Student: What surface of the target, a DUF2693 domain-containing protein from Dysgonomonas, does this nanobody cover? Both chains are numbered sequentially, without antibody numbering.

Target: MAQILAKKVQKISWTDTIRGMKAGQTLYCTLKERLSVASRLSDYKKRHPEVEFSDWREIEPDKYAITCKKNCNDE

Starting nanobody: QVQLVESGGGVVQAGGSLRLSCAASGSVSFLATWAWYRQAPGNVRRLVAAIENIGGYTNYEDSVRGRFTISRDNAENTVSLQMNSLKPEDTAIYYCNVWEFLAARRYFESSWGQGTQVTVSS

A model of the two together, with the target as the first chain:
Amino acid sequence: MAQILAKKVQKISWTDTIRGMKAGQTLYCTLKERLSVASRLSDYKKRHPEVEFSDWREIEPDKYAITCKKNCNDE
Amino acid sequence: QVQLVESGGGVVQAGGSLRLSCAASGSVSFLATWAWYRQAPGNVRRLVAAIENIGGYTNYEDSVRGRFTISRDNAENTVSLQMNSLKPEDTAIYYCNVWEFLAARRYFESSWGQGTQVTVSS
Repeated sequence: MAQILAKKVQKISWTDTIRGMKAGQTLYCTLKERLSVASRLSDYKKRHPEVEFSDWREIEPDKYAITCKKNCNDE
Repeated sequence: QVQLVESGGGVVQAGGSLRLSCAASGSVSFLATWAWYRQAPGNVRRLVAAIENIGGYTNYEDSVRGRFTISRDNAENTVSLQMNSLKPEDTAIYYCNVWEFLAARRYFESSWGQGTQVTVSS
């Protein structure tokens, strides 16, 4: 019982997720998460006016997708 | 992590066609996306085309739209890039990529091939 580790590694923030996106990559979230993601995308687009994202797509119940179409991070 | 092997590169005259193929060893998540990127000498690697496993949503870089077609074959665990009307500007190393979005951590995880050279001469 001497070794008690932090139970969960916390999720990275949506801001950090979006900052790490490359062109062609698709982010997935639930409906519950979508307002937060949309807000962070709006902030990101203000700082990066050249970026273009797809429309939101529901790919299955409670799973939404949005893709960086161009001008997210290059490799 | 999957291993990816590209094939189909080569030398072709402007206006010609090539078909690239990429095979994955091991399981590719149904939420994964296949992509082709390319890197010309002295430049960063840039998206050419991507296709999602679910629903088949495609994304193309503007300069290749209408000339290149990405497609996947789940039974053969492959992705292909049909490249028509090739131009000298398409000369690059083409890399196959599979990435997954890990929802539990909100993080992207990628696997890359070693690349295949495409050279378009005028």

Tutor: It lies across the target's strand from Gly24 to Tyr28. CDR3 reaches the loop and helix around Ile12 and Trp14, CDR2 meets Arg57 and Thr67, and the framework pairs with Lys70 and Asp74. Every structure and binding verdict here comes from computation rather than experiment.

Student: What about E52Y+A103Y? In CDR2, Glu52 hydrogen-bonds to the target's Thr26 and Thr67 and forms a salt bridge with its Arg57. Ala103 in CDR3 grazes target Lys11.

Tutor: Predicted affinity decreases sharply, and no reliable pose emerges. A ring at 52 may crowd that polar site while leaving the arginine unpaired, though Tyr103 could share the blame.

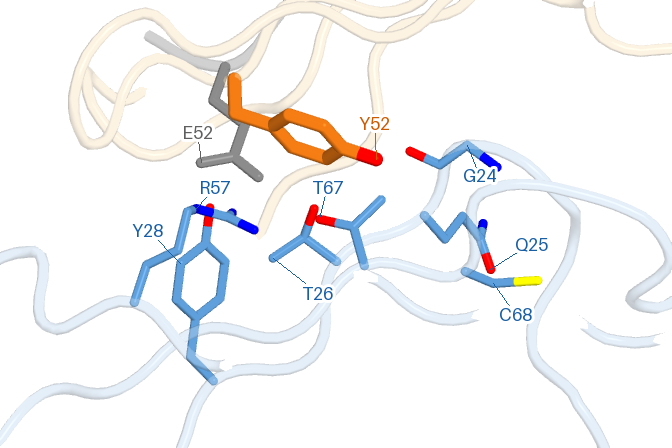
E52Y is overlaid on the earlier pose near target Thr26, Arg57 and Thr67, with the old side chain gray, the new one orange and target residues blue. Only one of the repeated predictions is pictured each time, with dashes for its possible hydrogen bonds; the text goes by what most predictions agree on, which may be fewer bonds.

Student: And N59W+F101M? Asn59 in CDR2 hydrogen-bonds to the backbone of target Lys69, while Phe101 in CDR3 rests against the target's Trp14, Thr17, Leu27 and Tyr28.

Tutor: This mutant is predicted to be severely damaging, and its placement is uncertain. Tryptophan may be too bulky, and flexible methionine may fit the hydrophobic patch less well than a flat ring.

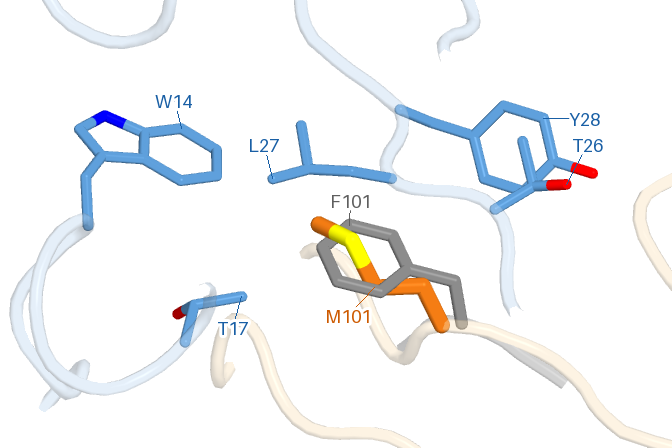
F101M is shown with target Trp14, Thr17, Leu27 and Tyr28.

Student: How does I54L+A104M fare? Ile54 in CDR2 leans on target Ile59, and Ala104 in CDR3 just brushes target Lys11.

Tutor: It is predicted to be tolerated, without gain, so the starting sequence remains the working design. Leu54 keeps that hydrophobic contact and reaches target Glu60. Met104 only skims the target's Val9 and Lys11, so its length probably adds little.

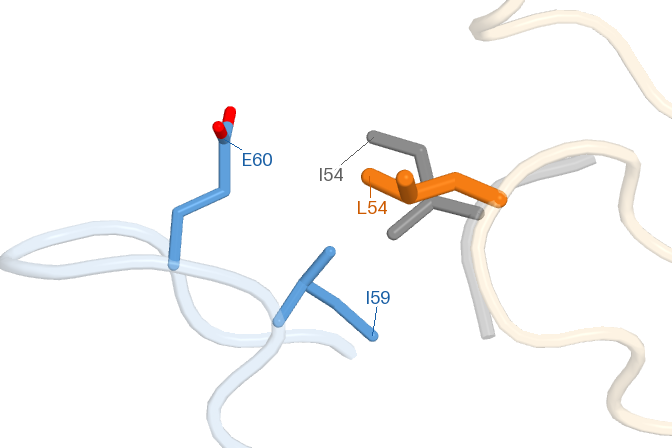
I54L is shown beside target Ile59 and Glu60.

Student: What of E52W+R106Q? Besides Glu52's polar network, it alters CDR3's Arg106, which lies along the target's Lys11, Ile12 and Trp14, hydrogen-bonds to Ile12 and Thr17, and pairs with Glu33.

Tutor: It is expected to reduce affinity greatly, leaving no dependable pose. Tryptophan may crowd position 52, and glutamine lacks arginine's reach and charge. Either could be responsible.

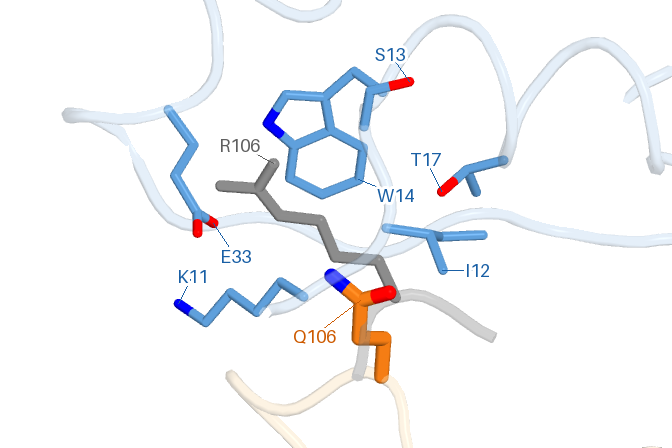
R106Q is overlaid on the earlier pose among target Lys11, Ile12, Trp14, Thr17 and Glu33.

Student: And E52N+R106Y, at the same positions facing target Arg57 and Trp14?

Tutor: Predicted affinity again decreases steeply, with no trustworthy pose. Asparagine is small, so crowding at 52 cannot explain every loss. Both salt bridges become impossible, and tyrosine may be a poor substitute for a long, flexible chain.

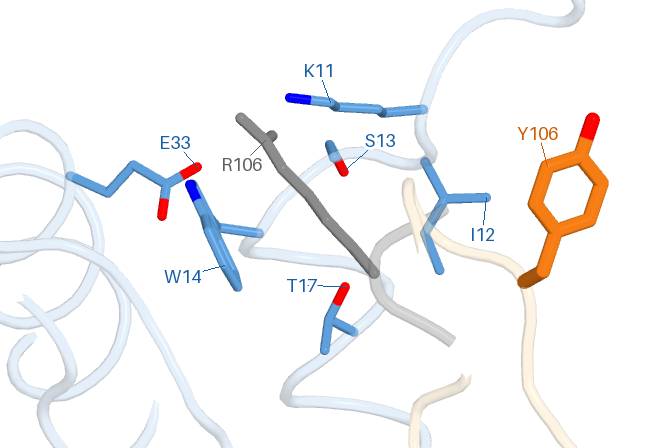
R106Y is overlaid on the earlier pose near target Lys11, Trp14 and Glu33.

Student: What happens with A50N+Y57G in CDR2? Ala50 grazes target Gly24, and the binder's Tyr57 covers the target's Arg57 and Thr67.

Tutor: The pair is predicted to be damaging. Asn50 still only grazes Gly24, and Gly57 makes no lasting contact. Binder Leu31 gains packing and a backbone hydrogen bond with target Tyr28, apparently too little to offset the missing ring.

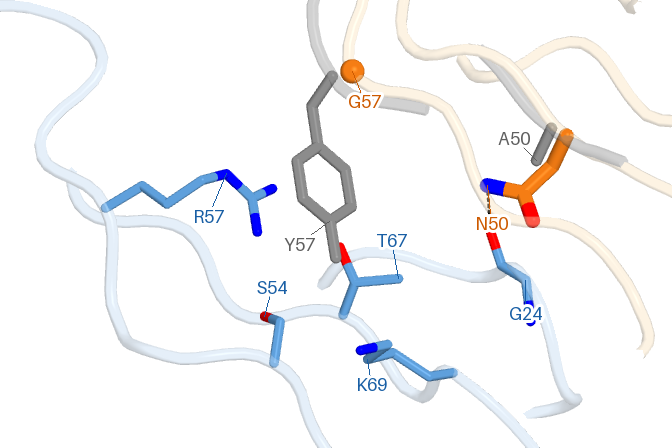
Y57G and A50N are shown with target Gly24, Arg57 and Thr67.

Student: Consider R106H+F108I. Arg106 lies against target Trp14, and CDR3's Phe108 sits on the target's Met21, Gln25, Thr26 and Leu27.

Tutor: Predicted affinity decreases by a large margin. His106 keeps the packing and hydrogen bonds but loses the Glu33 salt bridge, while Ile108 hardly reaches Met21 and Gln25. Lost aromatic packing is a plausible cause, though the changes aren't separated.

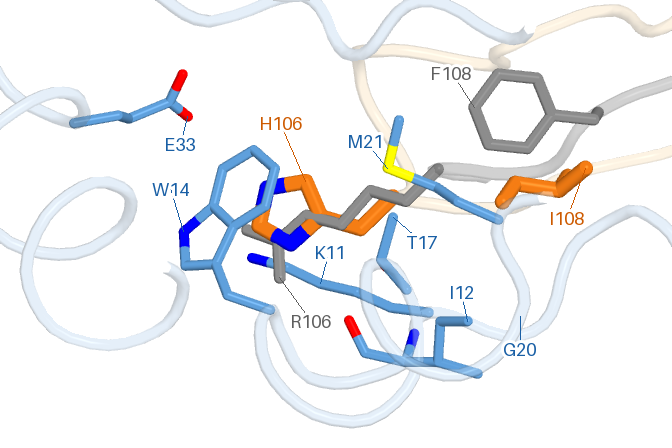
R106H and F108I are shown with target Ile12, Trp14, Met21 and Glu33.

Student: What about R105Y+Y107R in CDR3? Arg105 touches target Val9 and shares a backbone hydrogen bond with Ile12, which Tyr107 only brushes.

Tutor: Predicted affinity increases, and this becomes the working design. Tyr105 preserves the old contacts, while Arg107 packs against Ile12 and hydrogen-bonds to the backbone of target Gln10. That added grip may explain the gain. Binder Arg106 loses its Glu33 salt bridge, which therefore seems dispensable.

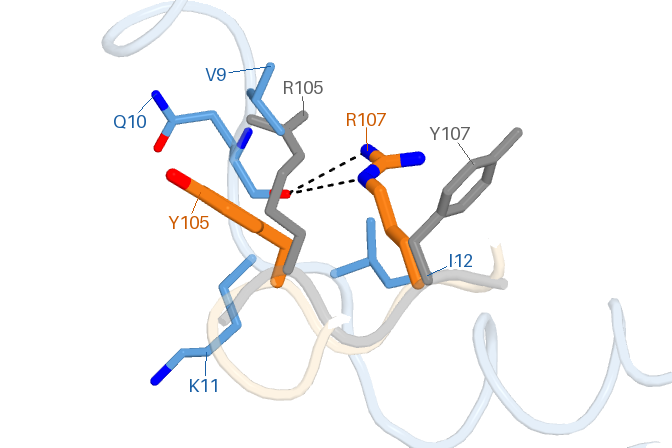
R105Y and Y107R are shown with target Val9, Gln10, Lys11 and Ile12.

Student: And F101M+F108N, replacing the rings on either side of target Leu27?

Tutor: It is expected to reduce affinity relative to the new working design. Met101 keeps the target's Trp14, Leu27 and Tyr28 but loses Thr17, and polar Asn108 only skims the surface around Met21. Binder Trp99 gains a hydrogen bond to target Gln25, and Leu31 packs against Tyr28, but these probably cannot replace the rings.

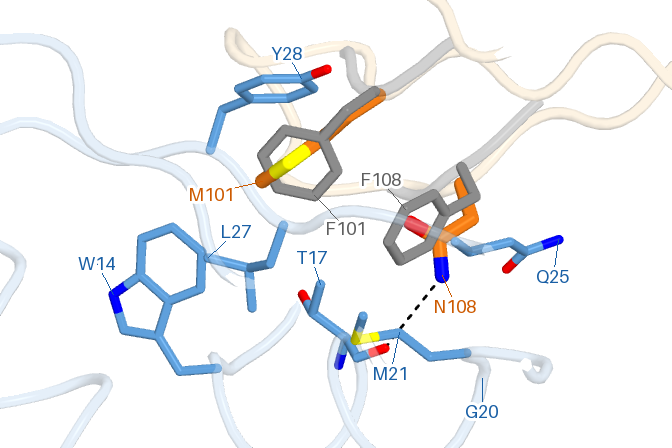
F101M and F108N are shown with target Trp14, Met21, Leu27 and Tyr28.

Student: How about I54F+S110T? Ile54 contacts target Ile59, and Ser110 in CDR3 lightly touches target Gln25.

Tutor: Predicted affinity is essentially unchanged, so neither change is kept. Phe54 meets the same isoleucine, and Thr110 has no persistent contact. Position 54 seems to have room for a larger hydrophobic group without profiting from it.

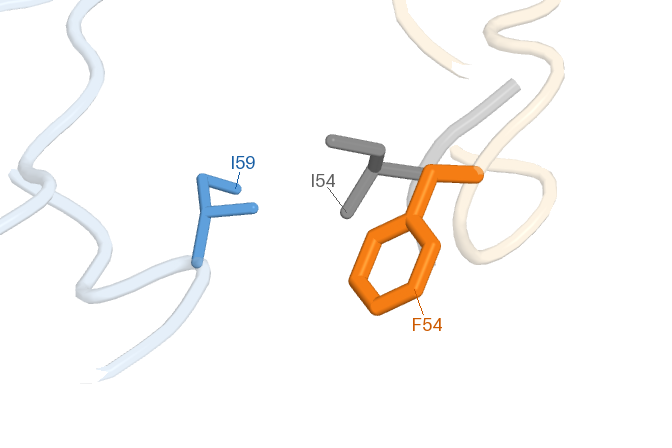
I54F is shown next to target Ile59.

Student: What does L31I+I54V do? Leu31 in CDR1 sits at the edge of the target's Tyr28 and Lys63, with Ile54 still on target Ile59.

Tutor: This mutant is predicted to be damaging. Ile31 loses touch with the target, Val54 retains its contact, and binder Trp99 comes off target Thr26. Reduced reach at both changed positions may loosen the fit.

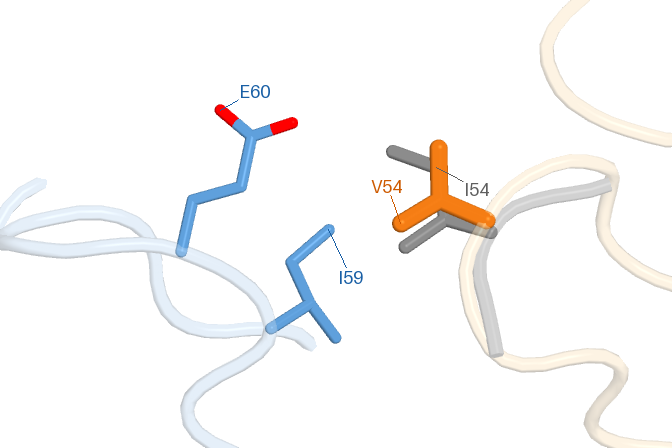
I54V is shown near target Ile59 and Glu60.

Student: And W99K+F101L? Trp99 in CDR3 lies over the target's Gln25 and Thr26, and Phe101 fills the patch by Trp14 and Tyr28.

Tutor: A large decrease in affinity is predicted, and the pose is unresolved. Two aromatic surfaces disappear, and lysine brings charge to a packing site, which may undermine CDR3's hold.

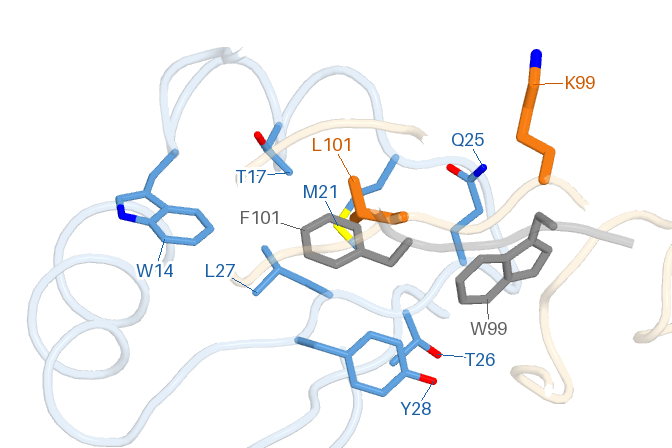
F101L and W99K are shown with target Trp14, Gln25, Thr26 and Tyr28.

Student: What about N59Y+F101I, altering the hydrogen bond partner of target Lys69 and the ring beside target Trp14?

Tutor: It is expected to reduce affinity drastically, with no credible pose. Methionine, leucine and isoleucine at 101 all appear in poorer mutants, suggesting that greasiness alone is insufficient. Each has a companion change, however, and bulky Tyr59 could matter here.

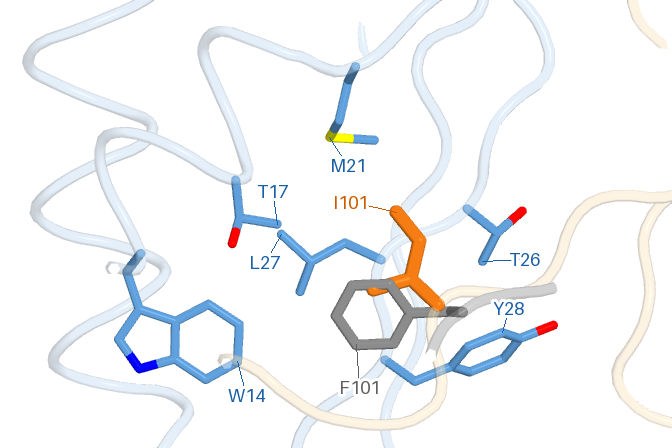
F101I is shown among target Trp14, Thr17, Leu27 and Tyr28.

Student: How does L31W+Y57Q compare? Leu31 grazes the target's Tyr28 and Lys63, while binder Tyr57 rests on target Arg57 and Thr67.

Tutor: It is predicted to be tolerated, but the working design stays. Trp31 packs against Tyr28 and Lys63, while Gln57 scarcely meets the arginine. The pose shifts: binder Thr33 engages target Gln25 and Thr26, while binder Phe101 leaves Trp14 and Trp99 leaves Thr26. Gains and losses appear to cancel.

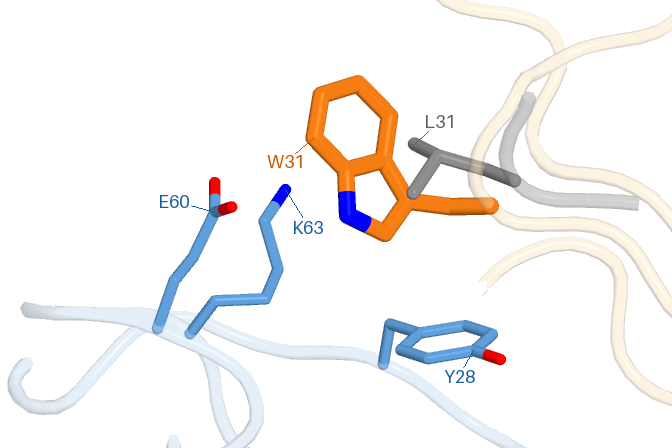
L31W is shown with target Tyr28, Glu60 and Lys63.

Student: And E52T+G55D in CDR2? Glu52 bonds to the target's Thr26, Thr67 and Arg57, whereas Gly55 has no steady partner.

Tutor: This pair is predicted to be advantageous and joins the working design. Thr52 packs against Thr26, while Asp55 takes over the Arg57 salt bridge and touches target Ile59. Binder Leu31 and Ile54 gain target Tyr28, although Trp99 loses Thr26 and Phe101 loses Thr17. Unlike the earlier mutants at 52, this one supplies a replacement acid, which may be the difference.

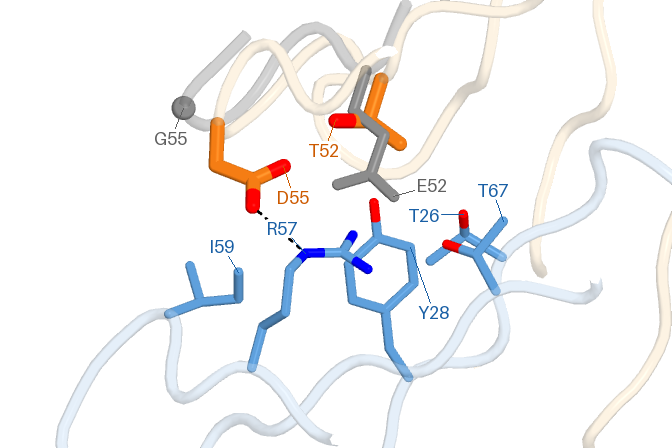
E52T and G55D are shown with target Thr26, Arg57, Ile59 and Thr67.

Student: What of I54V+N59R? Ile54 now touches the target's Tyr28 and Ile59, and binder Asn59 holds target Lys69.

Tutor: Predicted affinity decreases substantially. Both new residues keep those contacts, but framework Tyr37 loses its hydrogen bond to target Ala23, Leu47 leaves target Gly24, and Tyr57 leaves target Ser54. A long, positive side chain beside Lys69 may unsettle the fit, though valine could contribute.

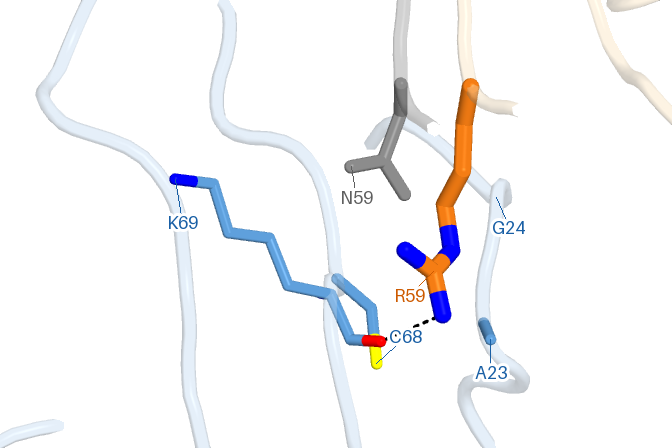
N59R is shown with target Ala23, Gly24, Cys68 and Lys69.

Student: And F30S+A32G in CDR1, where neither residue steadily touches the target?

Tutor: It is expected to enhance affinity and is carried forward. Neither new residue makes steady contact either, so the contacts don't explain the gain. An effect on loop shape is only a guess.

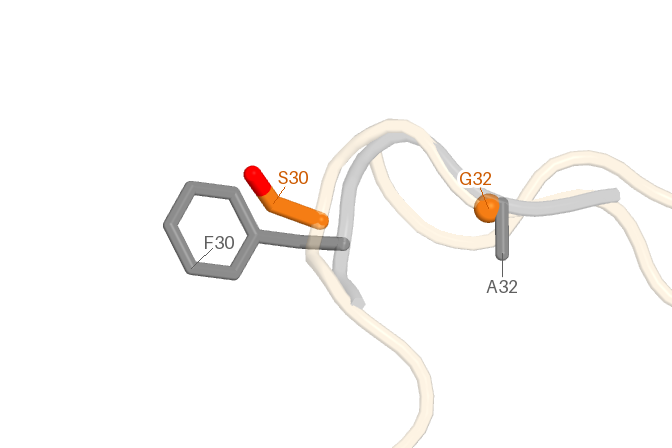
F30S and A32G are shown, with no target residue close enough to draw.

Student: Which design comes out best?

Tutor: The one combining R105Y+Y107R, E52T+G55D and F30S+A32G. Its predicted affinity is far above the start's, and its interface is confidently modelled.

Final nanobody: QVQLVESGGGVVQAGGSLRLSCAASGSVSSLGTWAWYRQAPGNVRRLVAAITNIDGYTNYEDSVRGRFTISRDNAENTVSLQMNSLKPEDTAIYYCNVWEFLAAYRRFESSWGQGTQVTVSS

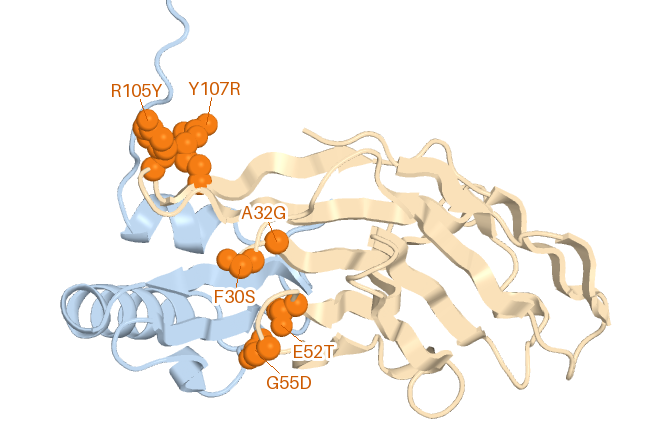
The whole final complex shows the target in pale blue, the binder in pale orange and the changed side chains as orange spheres.

Student: So what does this target want from a binder?

Tutor: The predictions favor aromatic rings at binder positions 99, 101 and 108, covering the target's Gln25 to Tyr28, Trp14 and Met21. They favor Arg106 along Trp14, flanked by Tyr105 and Arg107 against the loop from Val9 to Ile12.

In CDR2, they favor an acid paired with target Arg57, best supplied by Asp55 alongside a small Thr52. Position 54 suits a hydrophobic residue at least as large as isoleucine, and Tyr57 adds packing. Compact Asn59 suits the backbone of target Lys69. Small residues are favored at 30 and 32, and the framework's Arg45, Arg46 and Asp62 pair with the target's Glu75, Asp74 and Lys70.

Since every mutant changes two residues, the warnings are inferences: avoid stripping CDR3's rings, replacing Arg106, enlarging position 59 or leaving the target's Arg57 without an acidic partner.